Our starting design is a 112-residue nanobody set against a cupin domain-containing protein from Pelobacter seleniigenes. The structures are computed, and every effect on binding comes from a calculation rather than an experiment.

The target sequence: MNTNRLRDNQIVQVSPVKTRRIVHTDNLMMAIWDFSDGPWETPEPYHSHPQDQIVYLADGEVEFFIEEESCLLSAGDTVAVPGGLPHTVRLLTEKVRLVDTWTPLRQEFLES

The starting binder: EVQLVESGGGLVQAGGSLRLSCVASGILLINSVHAWYRQPPGNERDWVATIRGTRTMYADSVKGRFTVSRDNAKNTLYLQMNSLEPEDTATYYCWDRLADIWGQGTLVTVSS

A model of the two together, with the target as the first chain:
Amino acid sequence: MNTNRLRDNQIVQVSPVKTRRIVHTDNLMMAIWDFSDGPWETPEPYHSHPQDQIVYLADGEVEFFIEEESCLLSAGDTVAVPGGLPHTVRLLTEKVRLVDTWTPLRQEFLES
Amino acid sequence: EVQLVESGGGLVQAGGSLRLSCVASGILLINSVHAWYRQPPGNERDWVATIRGTRTMYADSVKGRFTVSRDNAKNTLYLQMNSLEPEDTATYYCWDRLADIWGQGTLVTVSS
């Protein structure tokens, strides 16, 4: 059984204000991101990848961008990002939890 | 059968320019999202540029120096790379979302 429980200490500290947790099968990956440095004046740099993505906002508020269009998301909201479309996010609250899912796997998240 | 074939890579001095081509067969480029990615030696494949219809977007590291375009009559995607830096050294790949296929890549080496 492949689980990622908070008390199992599988959290990756990406920065002093950002953590990541990963669980995956052979074809599906979920990452849970926790941010504590919001709100932000500007979004992060755009990025893109071939994987399809669904984002679930578990806590906080964000402005989410796909290409040059954006929407405001509150906790409980979701957004689908077709593979290949550049996207980014701007935090609107101090703390935010985003849950990303991808297929196929993001290989860069399996190393280190 | 659907294929993407990149060409135009080579050795160039820093500050120079190259134009890469990606010729598609078996699909029409106008109907899909297309992207250029690059894989520096020993590193992950990174997003460079995306074109969808007339909309183009670029990674921050290449913005202002690289231009993606499409010639529908030739069914060819282009990447014009100006002001090349040694950090641009990589194998460049084109990708098509509709067929979810990659080309074989073309190597660009930028010497100082």

Numbering runs sequentially along each chain, without an antibody numbering scheme.

The nanobody sits mostly on target loops. From its framework, Y37, W47 and W102 cover the target's stretch from Y46 to P50, with W47 also reaching P86, while the binder's E44 lies against the like-charged target E108. In CDR1, V33 touches target L85. In CDR2, T50 and M57 meet target P86, and R52 and R55 form salt bridges with target E67. In CDR3, W95 rests on target P50 and G84, and R97 engages target D52 and G83.

Each new design mutates the best binder so far, which we will call the incumbent.

## Design 1: positions 50 and 55

The predicted affinity conferred by T50->D/R55->W trails far behind the incumbent's. In the starting binder, T50 lies against target P86 and R55 pairs with target E67; the variant has no reliable placement at all. Aspartate brings a charge beside a nonpolar proline ring, and tryptophan trades a salt bridge for bulk. Either could be responsible.

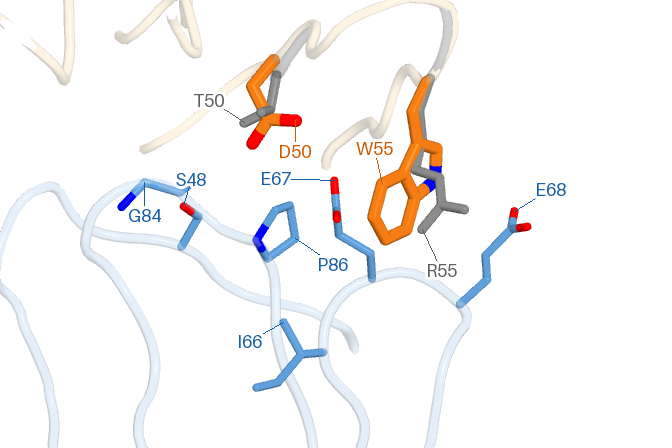
T50->D/R55->W laid onto the earlier pose near target E67, E68 and P86, with old side chains gray, new ones orange and target residues blue. In every panel, a dashed line is a polar contact in that particular model; the text follows the consensus of the predictions, so the two can differ.

## Design 2: positions 55 and 97

Probably, R55->H/R97->L leaves the binder holding the target far less tightly. The binder gives up the arginine facing target E67, along with the one that pairs with target D52 and hydrogen bonds to the backbone of G83. No convincing pose emerges. Histidine is mostly neutral and leucine has no polar group, so lost polar contacts are a plausible cause, though we cannot divide the blame.

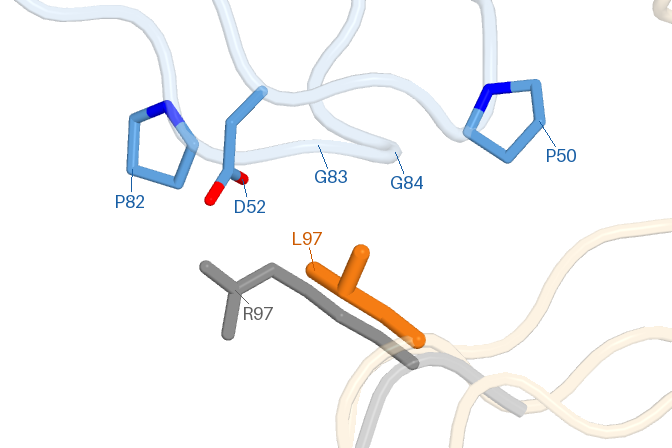
R97->L laid onto the earlier pose near target D52, P82 and G83.

## Design 3: positions 55 and 95

Following R55->Q/W95->I, the complex shows severely impaired binding in the prediction. Its arrangement becomes uncertain. Glutamine can hydrogen bond but lacks the charge that R55 offers target E67. Isoleucine stays hydrophobic but lacks the broad ring that W95 lays over target P50 and G84. That lost surface may matter, but this pair does not isolate it.

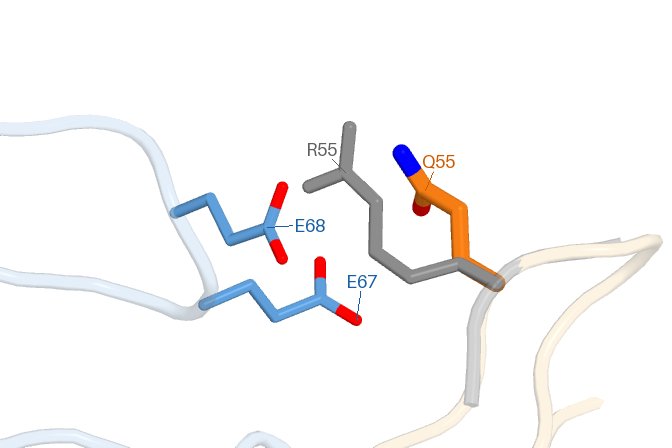
R55->Q laid onto the earlier pose near target E67 and E68.

## Design 4: position 97

In terms of binding, R97->T presumably makes the binder far inferior to the incumbent. Here a single CDR3 mutation is enough to leave the pose unresolved. Threonine has a hydroxyl, but it is uncharged and probably too short to reach target D52 or the G83 backbone as arginine does.

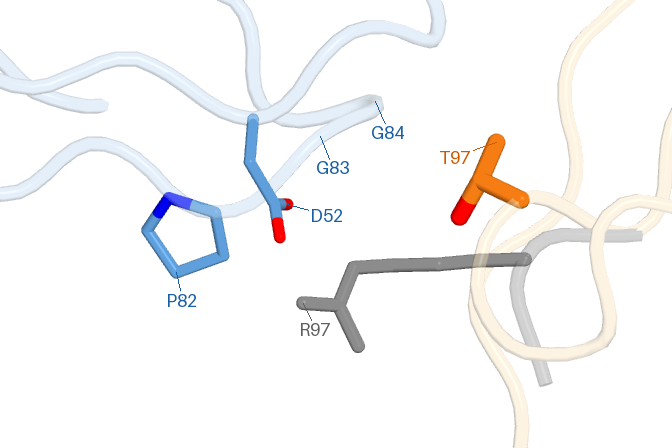
R97->T laid onto the earlier pose near target D52, P82 and G83.

## Design 5: position 33

Set against the incumbent, V33->Y is predicted to underperform by a wide margin. The binder's valine makes a compact hydrophobic contact with target L85, and with tyrosine there is no dependable pose. I would infer that a long, rigid aromatic side chain is hard to fit against this loop.

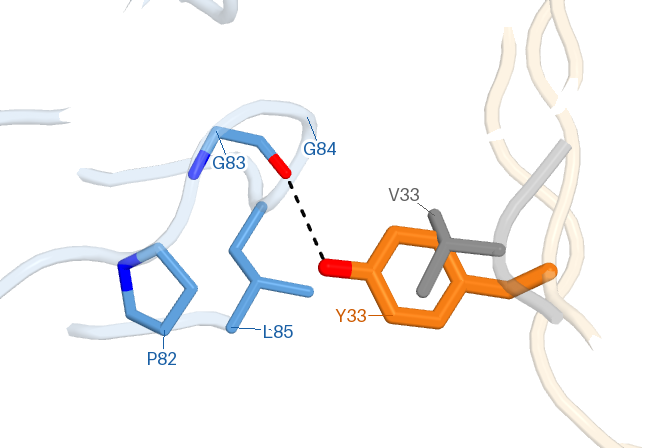
V33->Y with target P82, G83, G84 and L85.

## Design 6: position 50

The computed affinity conferred by T50->Y falls far below the incumbent's. The binder's small threonine fits against target P86, which its W47 and M57 also touch. Tyrosine leaves the placement in doubt. Aromatic rings often stack well on proline, but this spot probably lacks the room.

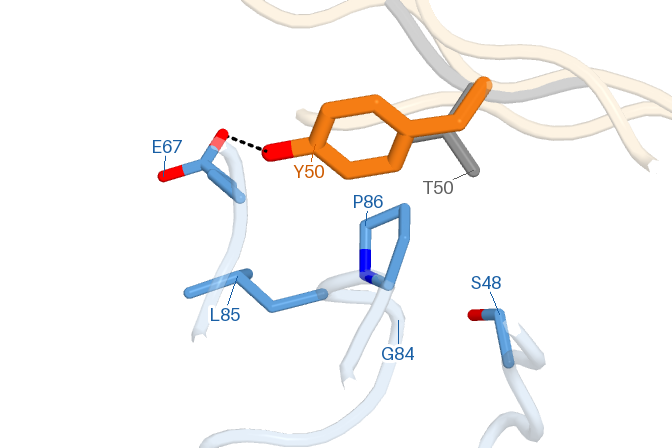
T50->Y with target S48, E67 and P86.

## Design 7: position 52

R52->V probably leaves the binder gripping the target much less tightly. The binder's R52 forms a salt bridge with target E67, and without it the model finds no settled pose. Valine offers a carboxylate neither charge nor a hydrogen bond, which suggests that this position needs a polar partner for E67.

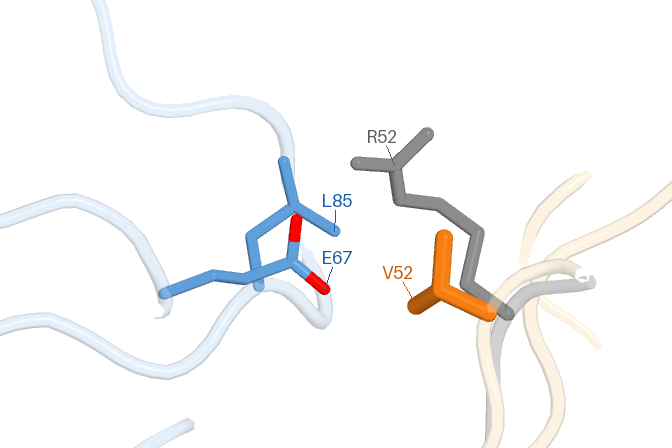
R52->V laid onto the earlier pose near target E67 and L85.

## Design 8: position 97

With R97->L alone, the modelled complex shows impaired binding. The setback is plain, though smaller than in design 2, and again no pose can be trusted. Leucine cannot reproduce arginine's bonds to target D52 and G83. Taken with threonine, it suggests that this position favors a long side chain ending in a charged hydrogen bond donor.

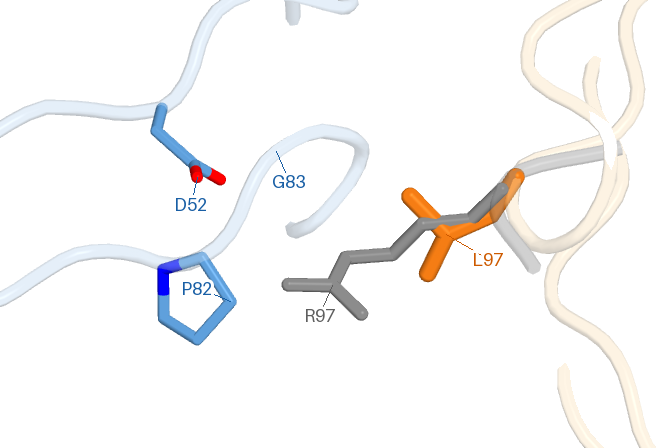
R97->L with target D52, P82 and G83.

## Design 9: positions 50 and 55

As a binder, the T50->V/R55->N variant is presumably about on par with the incumbent. Valine, nearly the same shape as threonine, keeps the contact with target P86. Asparagine replaces the salt bridge to target E67 with a hydrogen bond. So, at least in this pairing, the binder can spare both the hydroxyl at 50 and the charge at 55. With no gain, we keep the starting design.

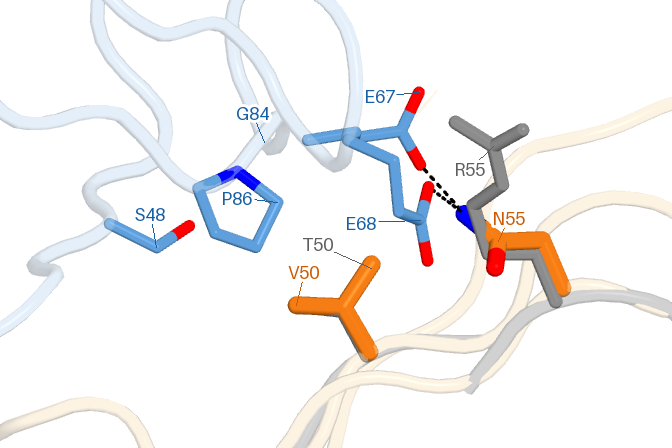
T50->V/R55->N with target E67, E68 and P86.

## Design 10: position 34

Measured by prediction against the incumbent, H34->T outperforms it. Neither histidine nor threonine at this CDR1 position makes steady contact with the target, so the contacts do not explain the gain. An indirect effect on neighboring binder residues is possible, but that is conjecture. This design becomes the incumbent, and T34 is carried forward.

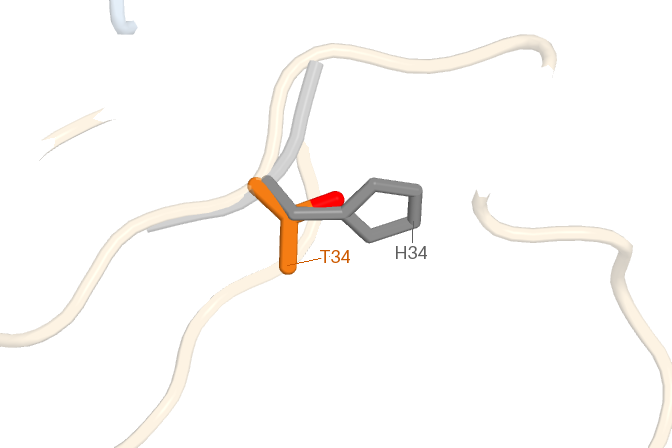
H34->T, with no target residue close enough to be drawn.

## Design 11: position 50

The affinity expected from T50->R lags far behind that of the new incumbent. The threonine's contact with target P86 gives way to an undetermined pose. Although target E67 and E68 are nearby, arginine seems too large for this spot, a reading that fits both tyrosine's cost and the tolerance for valine.

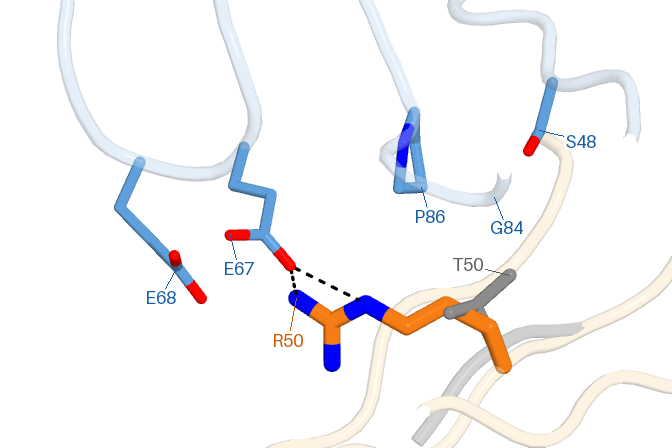
T50->R with target E67, E68 and P86.

## Design 12: position 52

In all likelihood, R52->D leaves the binder attached far less tightly, as modelled. The salt bridge partner of target E67 becomes an acid itself, and no credible pose remains. Repulsion between the carboxylates is a natural inference, though valine shows that removing the partner can be costly even without it.

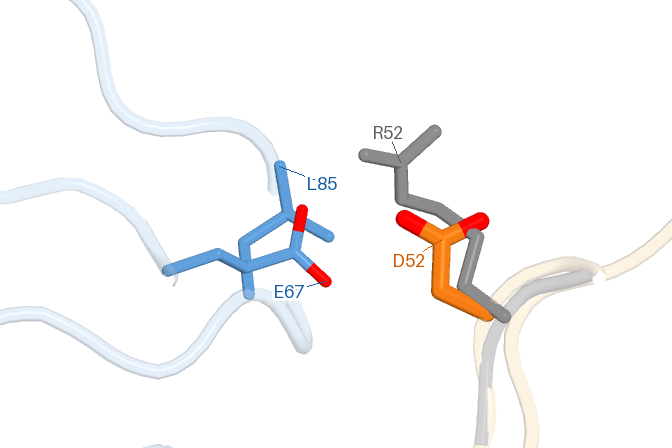
R52->D laid onto the earlier pose near target E67 and L85.

## Design 13: positions 50 and 97

After T50->L/R97->L, the computed complex shows badly impaired binding. The variant has no secure placement. Leucine at 97 removes the binder's polar reach toward target D52 and G83, and was already unfavorable alone. Leucine at 50 may add crowding at target P86, but we have not seen that mutation by itself.

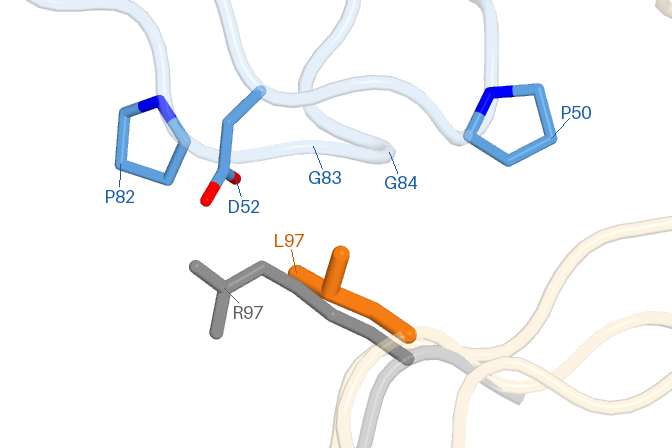
R97->L laid onto the earlier pose near target D52, P82 and G83.

## Design 14: position 52

For binding the target, R52->H presumably makes the binder superior to the incumbent. In place of the salt bridge, histidine hydrogen bonds to target E67 and lies against it. Meanwhile the binder's R55 gains a salt bridge with target E68. Unlike valine or aspartate, histidine can donate a hydrogen bond, and its compact ring may suit the space better than arginine. We carry H52 forward with T34.

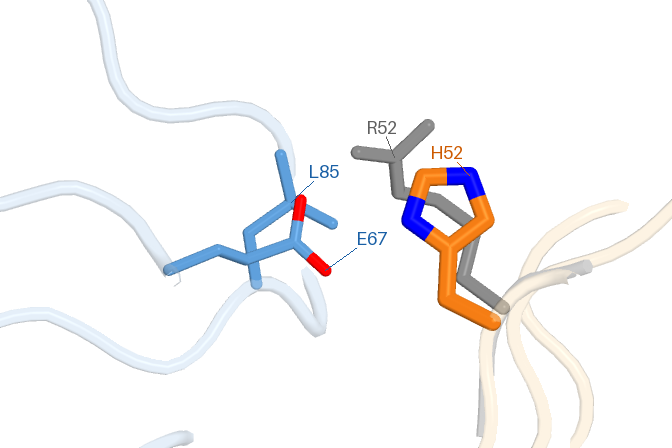
R52->H with target E67 and L85.

## Design 15: position 33

Next to the incumbent, V33->L is predicted to be about a match. Leucine keeps the contact with target L85 and extends to G84, without a clear benefit. The position appears to accept a somewhat larger aliphatic side chain, where it did not accept tyrosine. The incumbent retains V33.

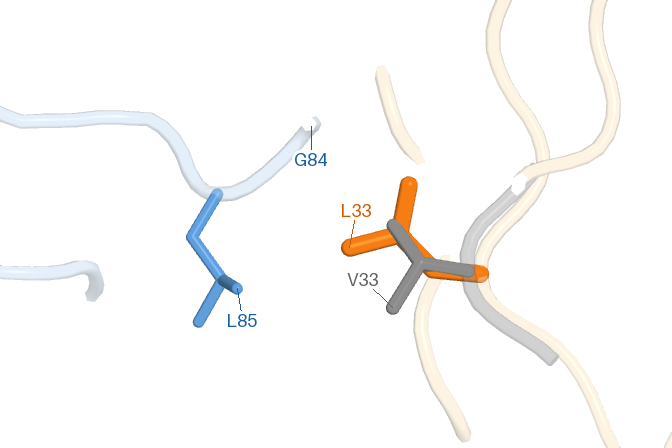
V33->L with target G84 and L85.

## Design 16: positions 55 and 97

The predicted affinity conferred by R55->L/R97->K exceeds the incumbent's. Leucine gives up the salt bridges to target E67 and E68 but still nestles against both, presumably along their carbon chains. In the incumbent, R97 only grazes target P82 and G83, whereas lysine makes a hydrogen bond to the G83 backbone. That restored bond may outweigh the lost salt bridges, but neither mutation can take the credit alone. Both are kept.

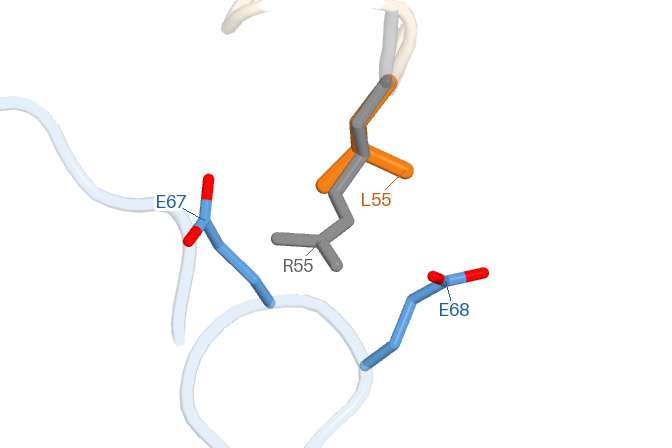
R55->L with target E67 and E68.

## What this target wants

The best design overall carries H34->T/R52->H/R55->L/R97->K. It is predicted to bind far better than the start, and its modelled interface is confident.

Its sequence: EVQLVESGGGLVQAGGSLRLSCVASGILLINSVTAWYRQPPGNERDWVATIHGTLTMYADSVKGRFTVSRDNAKNTLYLQMNSLEPEDTATYYCWDKLADIWGQGTLVTVSS

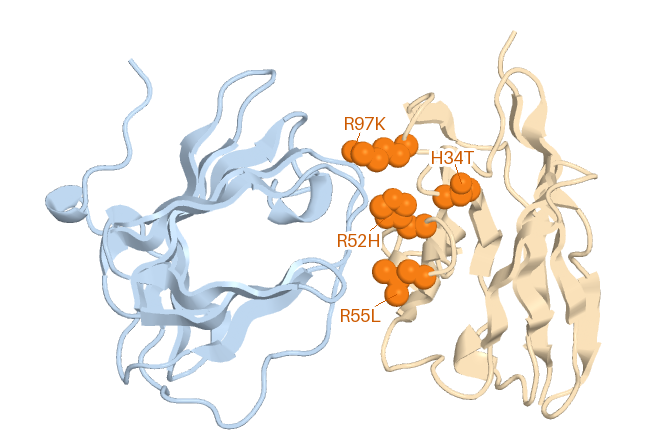
The whole final complex, with the target pale blue, the binder pale orange and the side chains that differ from the start as orange spheres.

The predictions favor a broad aromatic surface, supplied by the binder's Y37, W47, W95 and W102, over the target's Y46 to P50 stretch and its G84 and P86. The binder's M57 adds contact with target Y46, E67 and P86, and its E44 and D60 touch target E108 and P45. Of these binder residues only W95 was mutated, and only in a pair, so their importance is inferred mainly from the structure.

At binder position 33, the predictions favor valine or leucine against target L85. At 50, they favor something small against P86, such as threonine or valine. Position 52 appears to need a hydrogen bond donor for target E67, with histidine the best of those tried. Position 97 does best with a long, positive side chain that can reach the backbone of target G83. Position 55 can do without charge, at least as leucine or asparagine in the pairs we saw, and threonine is preferred to histidine at 34 for reasons the contacts leave open.

The choices to avoid, by the same predictions, are tyrosine at 33, tyrosine or arginine at 50, valine or aspartate at 52, and threonine or leucine at 97.